Interface edits in a minibinder against a DUF1772 protein

Target, a DUF1772-domain-containing protein from Leotiomycetes (possibly one domain of it): MSEPFLPRLLGISGSIFLSGFAFSASYYTLPAAALAPLPLRLKQWLVVYDLGKLISPPFSAISAACWFYSAWASHSPNSTTHTTQTTQLYAVAGALTLGTTVWTLLAMMPTNKALMRMAKTVKEEQGDEVESLEWKSEAERELWTWSWMNYVRAVIPLVGGWVGMYAALK

Starting design, a 66-residue minibinder: MSEEEKKKKKKKKKDDELFKDLFEFLMSLNFVMIGSGWFGIDDDKMWEIALKLLKGFLEKVKKRKK

Structure prediction before any mutation:
């Protein structure tokens, strides 16, 4: 059985979409939010975080499943191509696409927890205490850190999509 | 089967099993995040489960290196 067109299309599309979706949060959304006072900025960040959890994991699962299916299909005895390298490239594409989840859960989680704590404090109190110099300095550092870690999160599925596209087109 | 062919086949089978373990680990992490976003699983519980999955995966990797 030859490699089906649709899984390769969905794998490529999903991986590239995830990259753009993550990239836009750091490139457009956070700089636009930075025009607002820090308490509002943190609430806006929380919206970005919550919406990201709705979209990124399902798209990652679908895209990676399509990449892993493509790897399985290229390993099939019906394949007429040099299947070992192609199979490995599709598997790598799936793993890199899921790398966004690994990066989020293992690298970004401390920063996510800190920002969620600060954003929830702002929502509950809305007082002078949330604007102390030390609190402001910590919030600015965490937002800056998150933005750069999120750029890394955007690159991971981009490389996955490129690896998978190379496997499909060669 | 030559000695080198036996080593090559054993290494390939070991690599295939590692890819299966990696696939299961990565998809499991992703489903934990789906649980958090769509089904309201607490973020602290999400992280606890993720660390458990990582520990289990690393133990499987250690076992295969023996």
């Amino acid at each position: 059985m030859s490699e089906p067109f649709l899984p390769r299309l969905l794998g490529i599309s999903g991986s590239i979409f995830l990259s753009g979706f993550a990239f836009s949060a750091s490139y457009y959304t956070l700089p636009a939010a930075a025009l607002a006072p820090l308490p509002l900025r943190l609430k806006q960040w929380l919206v970005v975080y919550d919406l990201g959890k709705l979209i990124s994991p399902p798209f990652s699962a679908i895209s990676a499943a399509c990449w892993f299916y493509s790897a399985w299909a290229s390993h099939s005895p019906n394949s007429t191509t040099h299947t070992t390298q192609t199979t490995q490239l599709y598997a790598v594409a799936g793993a890199l696409t899921l790398g966004t989840t690994v990066w989020t859960l293992l690298a970004m989680m401390p920063t996510n927890k800190a920002l969620m704590r600060m954003a929830k404090t702002v929502k509950e109190e809305q007082g002078d205490e949330v604007e102390s110099l030390e609190w402001k300095s910590e919030a600015e550092r965490e937002l800056w850190t998150w933005s750069w870690m999120n750029y890394v999160r955007a690159v991971i599925p981009l490389v996955g999509g490129w690896v998978g596209m190379y496997a499909a087109l060669k | 089967m030559s000695e080198e062919e036996k080593k090559k086949k054993k290494k390939k089978k070991k690599d295939d099993e590692l890819f299966k373990d990696l696939f299961e680990f990565l998809m499991s992490l992703n489903f934990v995040m789906i649980g958090s976003g769509w089904f309201g699983i607490d973020d602290d519980k999400m992280w606890e489960i993720a660390l458990k999955l990582l520990k289990g995966f690393l133990e499987k990797v250690k076992k295969r290196k023996k």

The site was helical and largely nonpolar. Binder helix 1 lay along target F68, A61, L98, T101 and P57, while helix 2 met target L105, L106 and M109 and the charged K53 and K113. All structures and binding outcomes here are predictions, with no experimental measurement behind them. Each variant was compared with the working design, the best up to that point.

The first variant, L26V+M33V, changed a leucine resting on target A95 and L98 and a methionine touching target P57, T101, T104 and L105. Computed binding fell sharply. The binder had no reliable placement, perhaps because valine is short and, being branched near the backbone, poorly suited to helices.

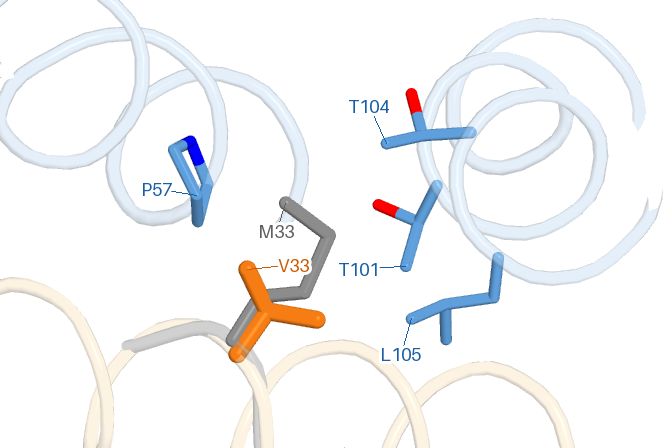
M33V is shown near target P57, T101, T104 and L105, with the old side chain gray, the new one orange and target residues blue. These views use one predicted model apiece and draw its polar contacts as dashes; the discussion ignores those that don't recur across predictions.

I34L+L54I altered the binder residues lying against target P57 and P58 (I34) and target L106 (L54). The modelled interaction was essentially unchanged, and the working design stayed. Both isomers kept those partners, suggesting some tolerance of shape, although a few contacts elsewhere lapsed.

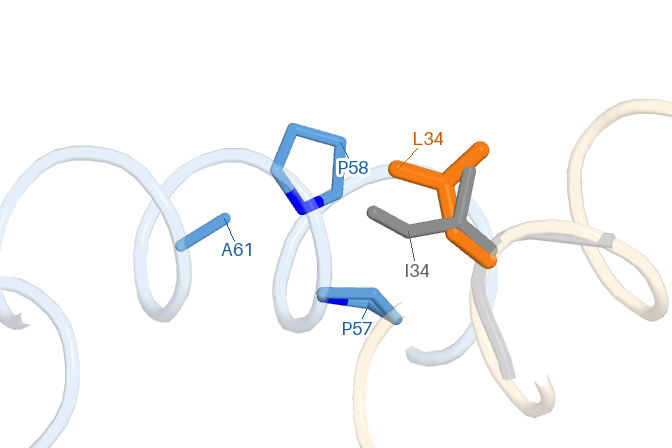
I34L is shown with target P57, P58 and A61.

In W38I+L54F, the original tryptophan had touched target L54 and hydrogen-bonded to its backbone, while the binder's own L54 had met target L106. The modelled interaction became much weaker. No dependable pose emerged. Isoleucine lacks the ring and N–H donor of tryptophan, a plausible but unisolated cause.

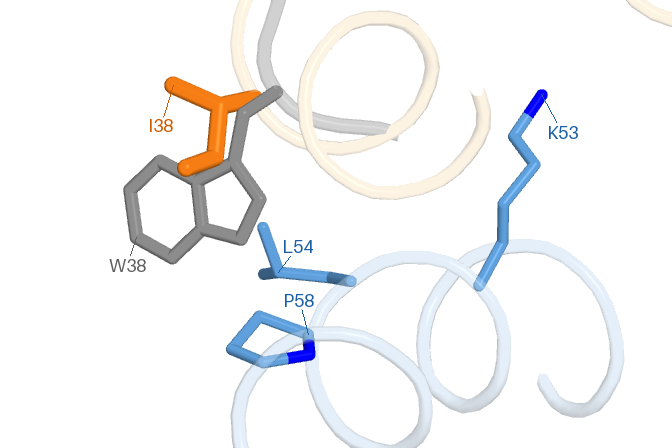
W38I is shown with target K53, L54 and P58.

N30S+I34T replaced an asparagine that hydrogen-bonded to target T101 and the P57 backbone, and the isoleucine on the target's prolines. Computed binding went far down. With the binding position left uncertain, one can only infer that the smaller polar pair covered this patch poorly.

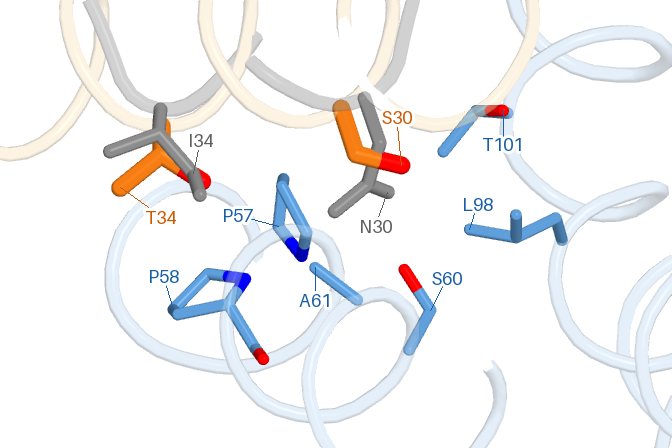
N30S+I34T is shown among target P57, P58, S60, A61, L98 and T101.

I34Y+L51W put aromatic rings at the same proline contact and at a leucine that only grazed target L106. The result was a much weaker modelled interaction. The complex could not be placed with confidence; crowding by either ring is possible.

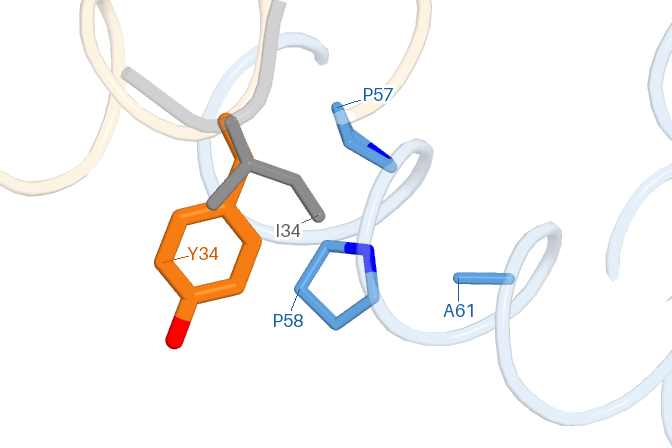
I34Y is shown with target P57, P58 and A61.

M27F+I34M changed the methionine on target A61 and L98, along with the isoleucine on target P57 and P58. Computed binding went up, and this became the working design. F27 added target A64, A65 and F68, while M34 kept both prolines. The ring probably filled space left by the target's small alanines, though its effect was not separated from that of M34.

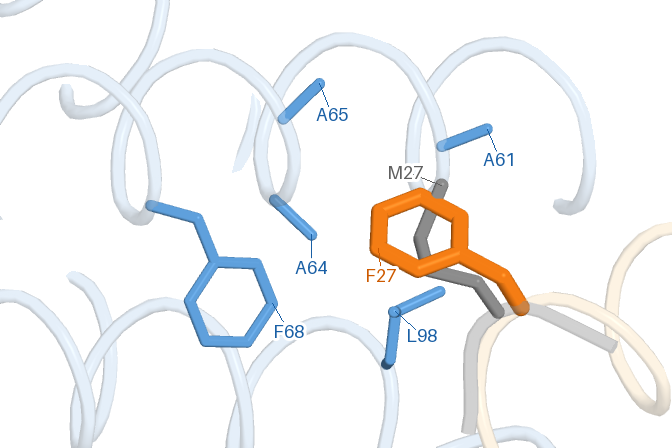
M27F is shown with target A61, A64, A65, F68 and L98.

Next came F19Y+N30D. Binder F19 had touched target F68 and A91, and N30 had hydrogen-bonded to the target P57 backbone. The modelled interaction grew stronger, and both edits were carried forward. Y19 made no lasting contact, whereas D30 traded the backbone bond for hydrogen bonds to target S60 and T101. A carboxylate accepts bonds well from hydroxyls, which may explain the gain.

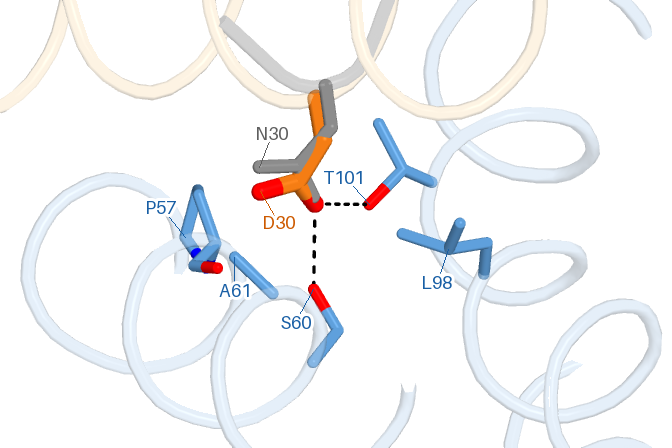
N30D is shown with target P57, S60, A61, L98 and T101.

L29Y+L54V edited binder leucines that lay on target V102 and L105 (L29) and target L106 (L54). Computed binding dropped steeply. Y29 additionally reached target T101 and L106, and V54 kept its partner, but binder D30 lost its packing against T101. The bulky ring may have disturbed that neighbor despite touching more of the target.

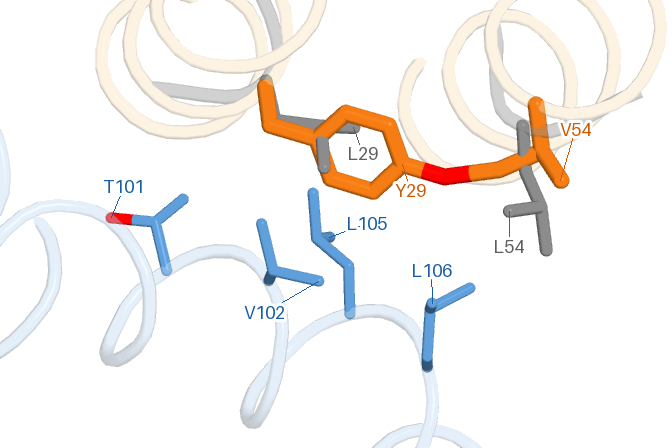
L29Y+L54V is shown with target T101, V102, L105 and L106.

D30S+L54I exchanged the aspartate bonded to target S60 and T101 and the leucine on target L106. The modelled interaction weakened greatly, and no credible pose remained. Since L54I had been tolerated in an earlier pairing, losing the carboxylate was the likelier cause.

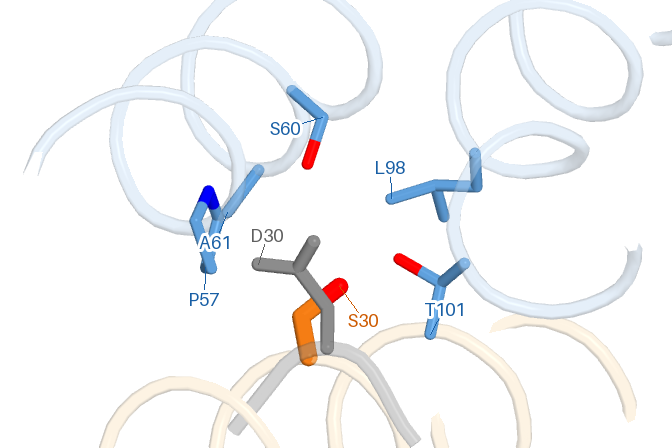
D30S is shown with target P57, S60, A61, L98 and T101.

F27Y+G37I modified the ring on the target's alanine patch and a glycine at the fringe of target K53 and L54. There was a large fall in computed binding. Y27 hydrogen-bonded to the backbone of target A61 and A65 but no longer packed against A64 or A65, and I37 pressed on target K53 and L54. Burying a hydroxyl or filling the glycine's space could each have been costly.

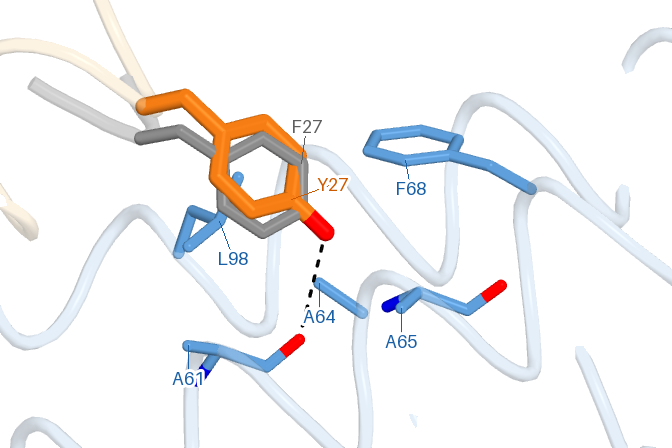
F27Y is shown with target A61, A64, A65, F68 and L98.

F25L+F27H replaced a phenylalanine that just brushed target L106 and the one spanning target A61, A64, A65, F68 and L98. The modelled interaction was far weaker. L25 had no persistent partner, and H27 retained only target F68 and L98. A smaller, polar ring probably suited the nonpolar patch poorly.

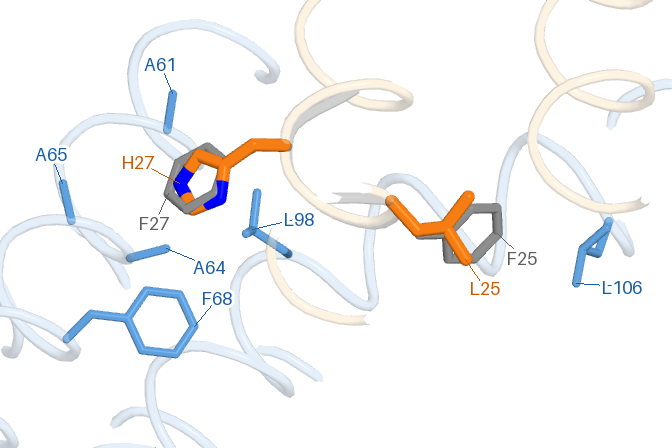
F25L+F27H is shown with target A61, A64, A65, F68, L98 and L106.

In L29S+D30E, the edited residues were the leucine on target V102 and L105 and the aspartate bridging target S60 and T101. Computed binding declined heavily. S29 hardly reached the target, and E30 bonded to T101 but not S60. Lost nonpolar cover and an overlong acid may both have contributed.

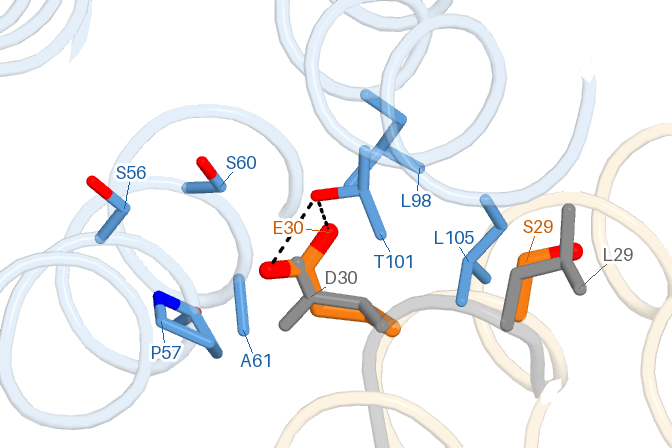
L29S+D30E is shown with target S56, P57, S60, A61, L98, T101 and L105.

D30N+D43G removed that bridging aspartate and another that formed a salt bridge with target K53, hydrogen-bonded to target Y49 and touched target M116. The modelled interaction became much weaker. N30 still bonded to target S60 and T101 and regained the P57 backbone, but G43 held no stable contact, pointing to position 43 as the likelier source.

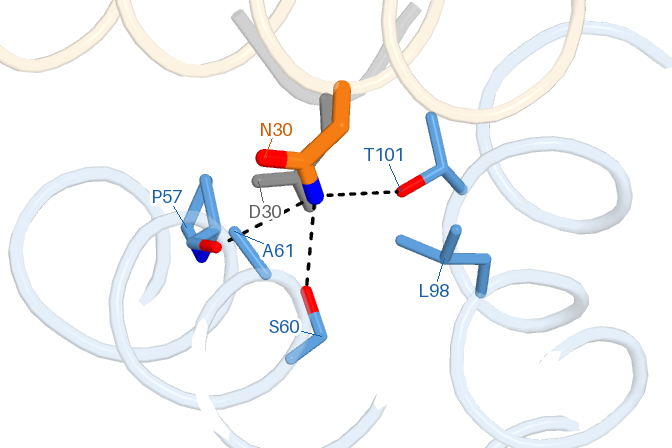
D30N is shown with target P57, S60, A61, L98 and T101.

D43G+A50N paired the same glycine edit with a change to the alanine facing target L105. Computed binding went down by a wide margin. N50 still touched L105, G43 lost its partners, and binder D30 lost its bond to target T101. The repeated loss suggested that D43 anchored helix 2, although D43G was never tried alone.

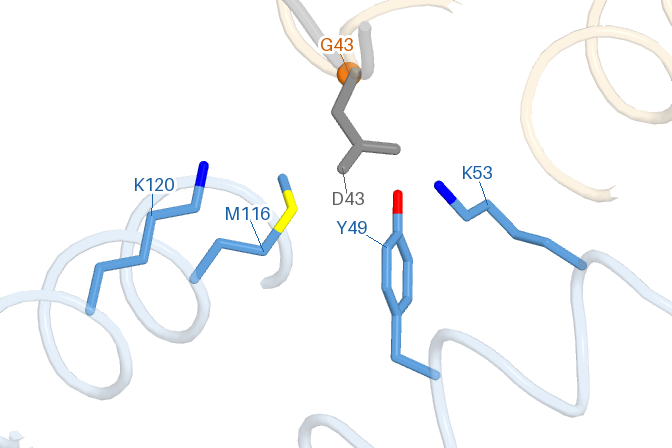
D43G is shown with target Y49, K53, M116 and K120.

F23V+L54F changed the binder's phenylalanine on target F68 and its leucine on target L106. The modelled interaction strengthened, making this the working design. Both new residues kept those partners, binder Y19 settled onto target F68 and A91, and binder D44 formed a salt bridge with target K113. The smaller V23 may have made room for Y19. The result also cast W38I as the likelier culprit in the earlier L54F pairing.

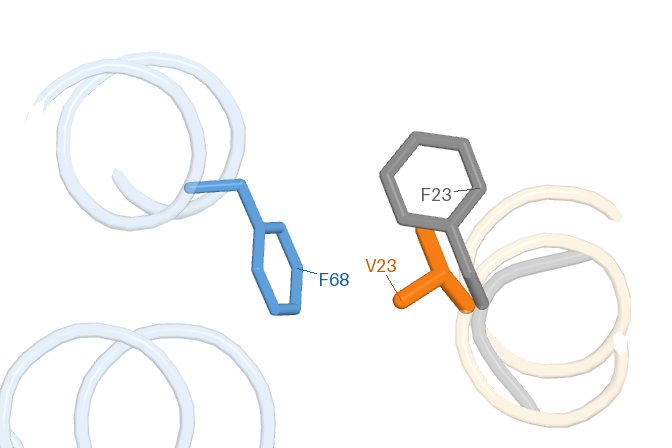
F23V is shown with target F68.

L26W+L29E replaced the leucines on target A95 and L98 (L26) and target V102 and L105 (L29). Computed binding went down. W26 extended to target G99 and V102, and E29 kept the old partners, while binder Y19 left target F68. A charge against nonpolar side chains may have outweighed any benefit from the ring.

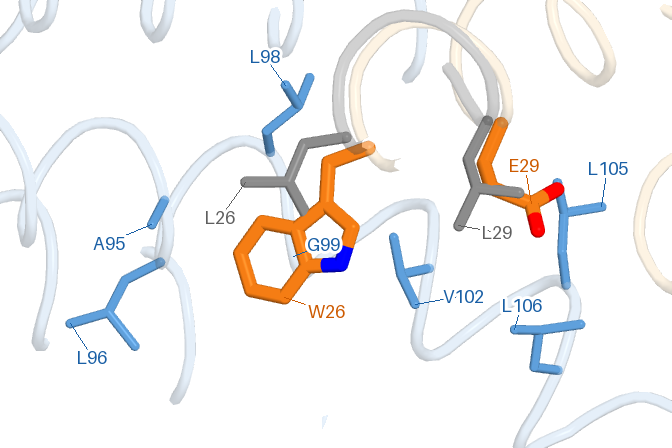
L26W+L29E is shown with target A95, L96, L98, G99, V102, L105 and L106.

L26A+D30S shortened the leucine on target A95 and L98 and the aspartate bonded to target S60 and T101. The modelled interaction got weaker. A26 touched only L98, and S30 bonded to the target P57 backbone instead of the hydroxyls. New contacts from binder D15 and D16 to target H75 and W72 may have softened the loss, which was milder than in earlier S30 variants.

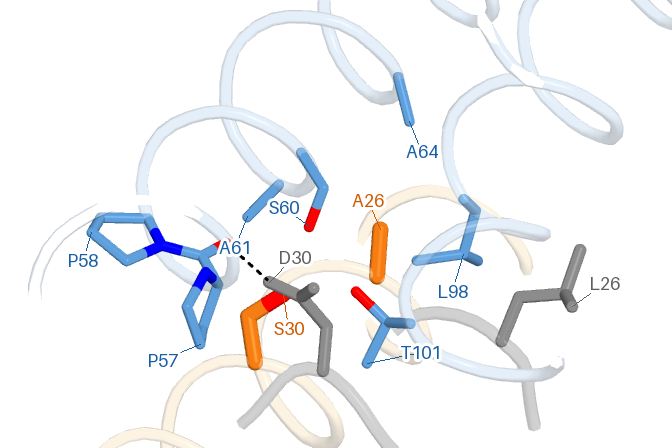
L26A+D30S is shown with target P57, P58, S60, A61, A64, L98 and T101.

L26I+D30T placed branched residues at those same contacts with target A95, L98, S60 and T101. Computed binding decreased greatly. I26 lost A95, and T30 bonded to T101 but not S60. Both side chains probably lacked the reach of their predecessors and fitted the helix less well.

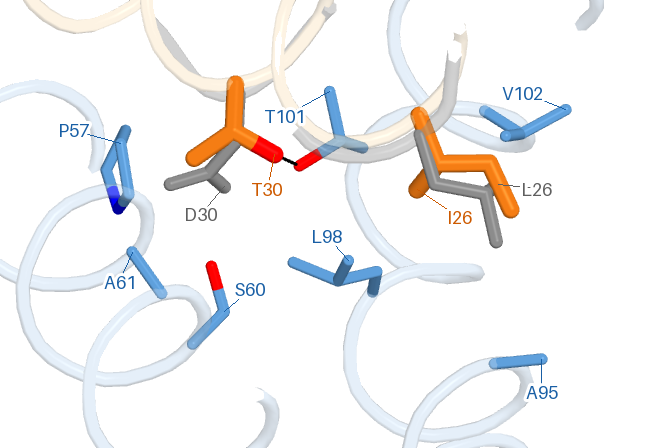
L26I+D30T is shown with target P57, S60, A61, A95, L98, T101 and V102.

The best design overall carried F19Y+F23V+M27F+N30D+I34M+L54F. Its computed binding was far stronger than the starting design's, and its interface was confidently predicted.

Final design: MSEEEKKKKKKKKKDDELYKDLVEFLFSLDFVMMGSGWFGIDDDKMWEIALKLFKGFLEKVKKRKK

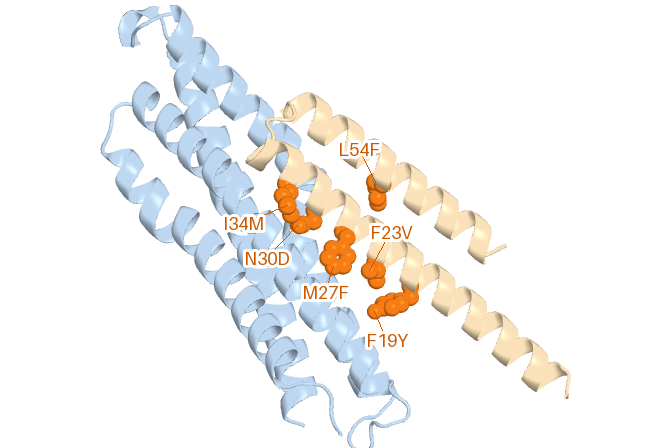
The final complex is shown with the target pale blue, the binder pale orange and side chains that differ from the start as orange spheres.

Because the edits came in pairs, preferences at single positions remain inferences. On binder helix 1, the predictions favor phenylalanine at 27 over the target's alanine patch, aspartate at 30 between target S60 and T101, and leucines at 26 and 29 along target A95 to L105. Methionines at 33 and 34 suit the surface around target P57, Y19 and V23 share target F68, and W38 offers a donor to the target L54 backbone. On helix 2, they favor D43 beside target K53 and Y49, and a sizeable nonpolar residue such as F54 on target L106. Binder D44 and W47, near target K113, also contribute contacts but were never varied.

The predictions argue against polar rings at binder position 27, polar or charged residues at 29, serine, threonine or glutamate at 30, and giving up L26, M33, W38 or D43. Added bulk appeared to help only where the target left room for it.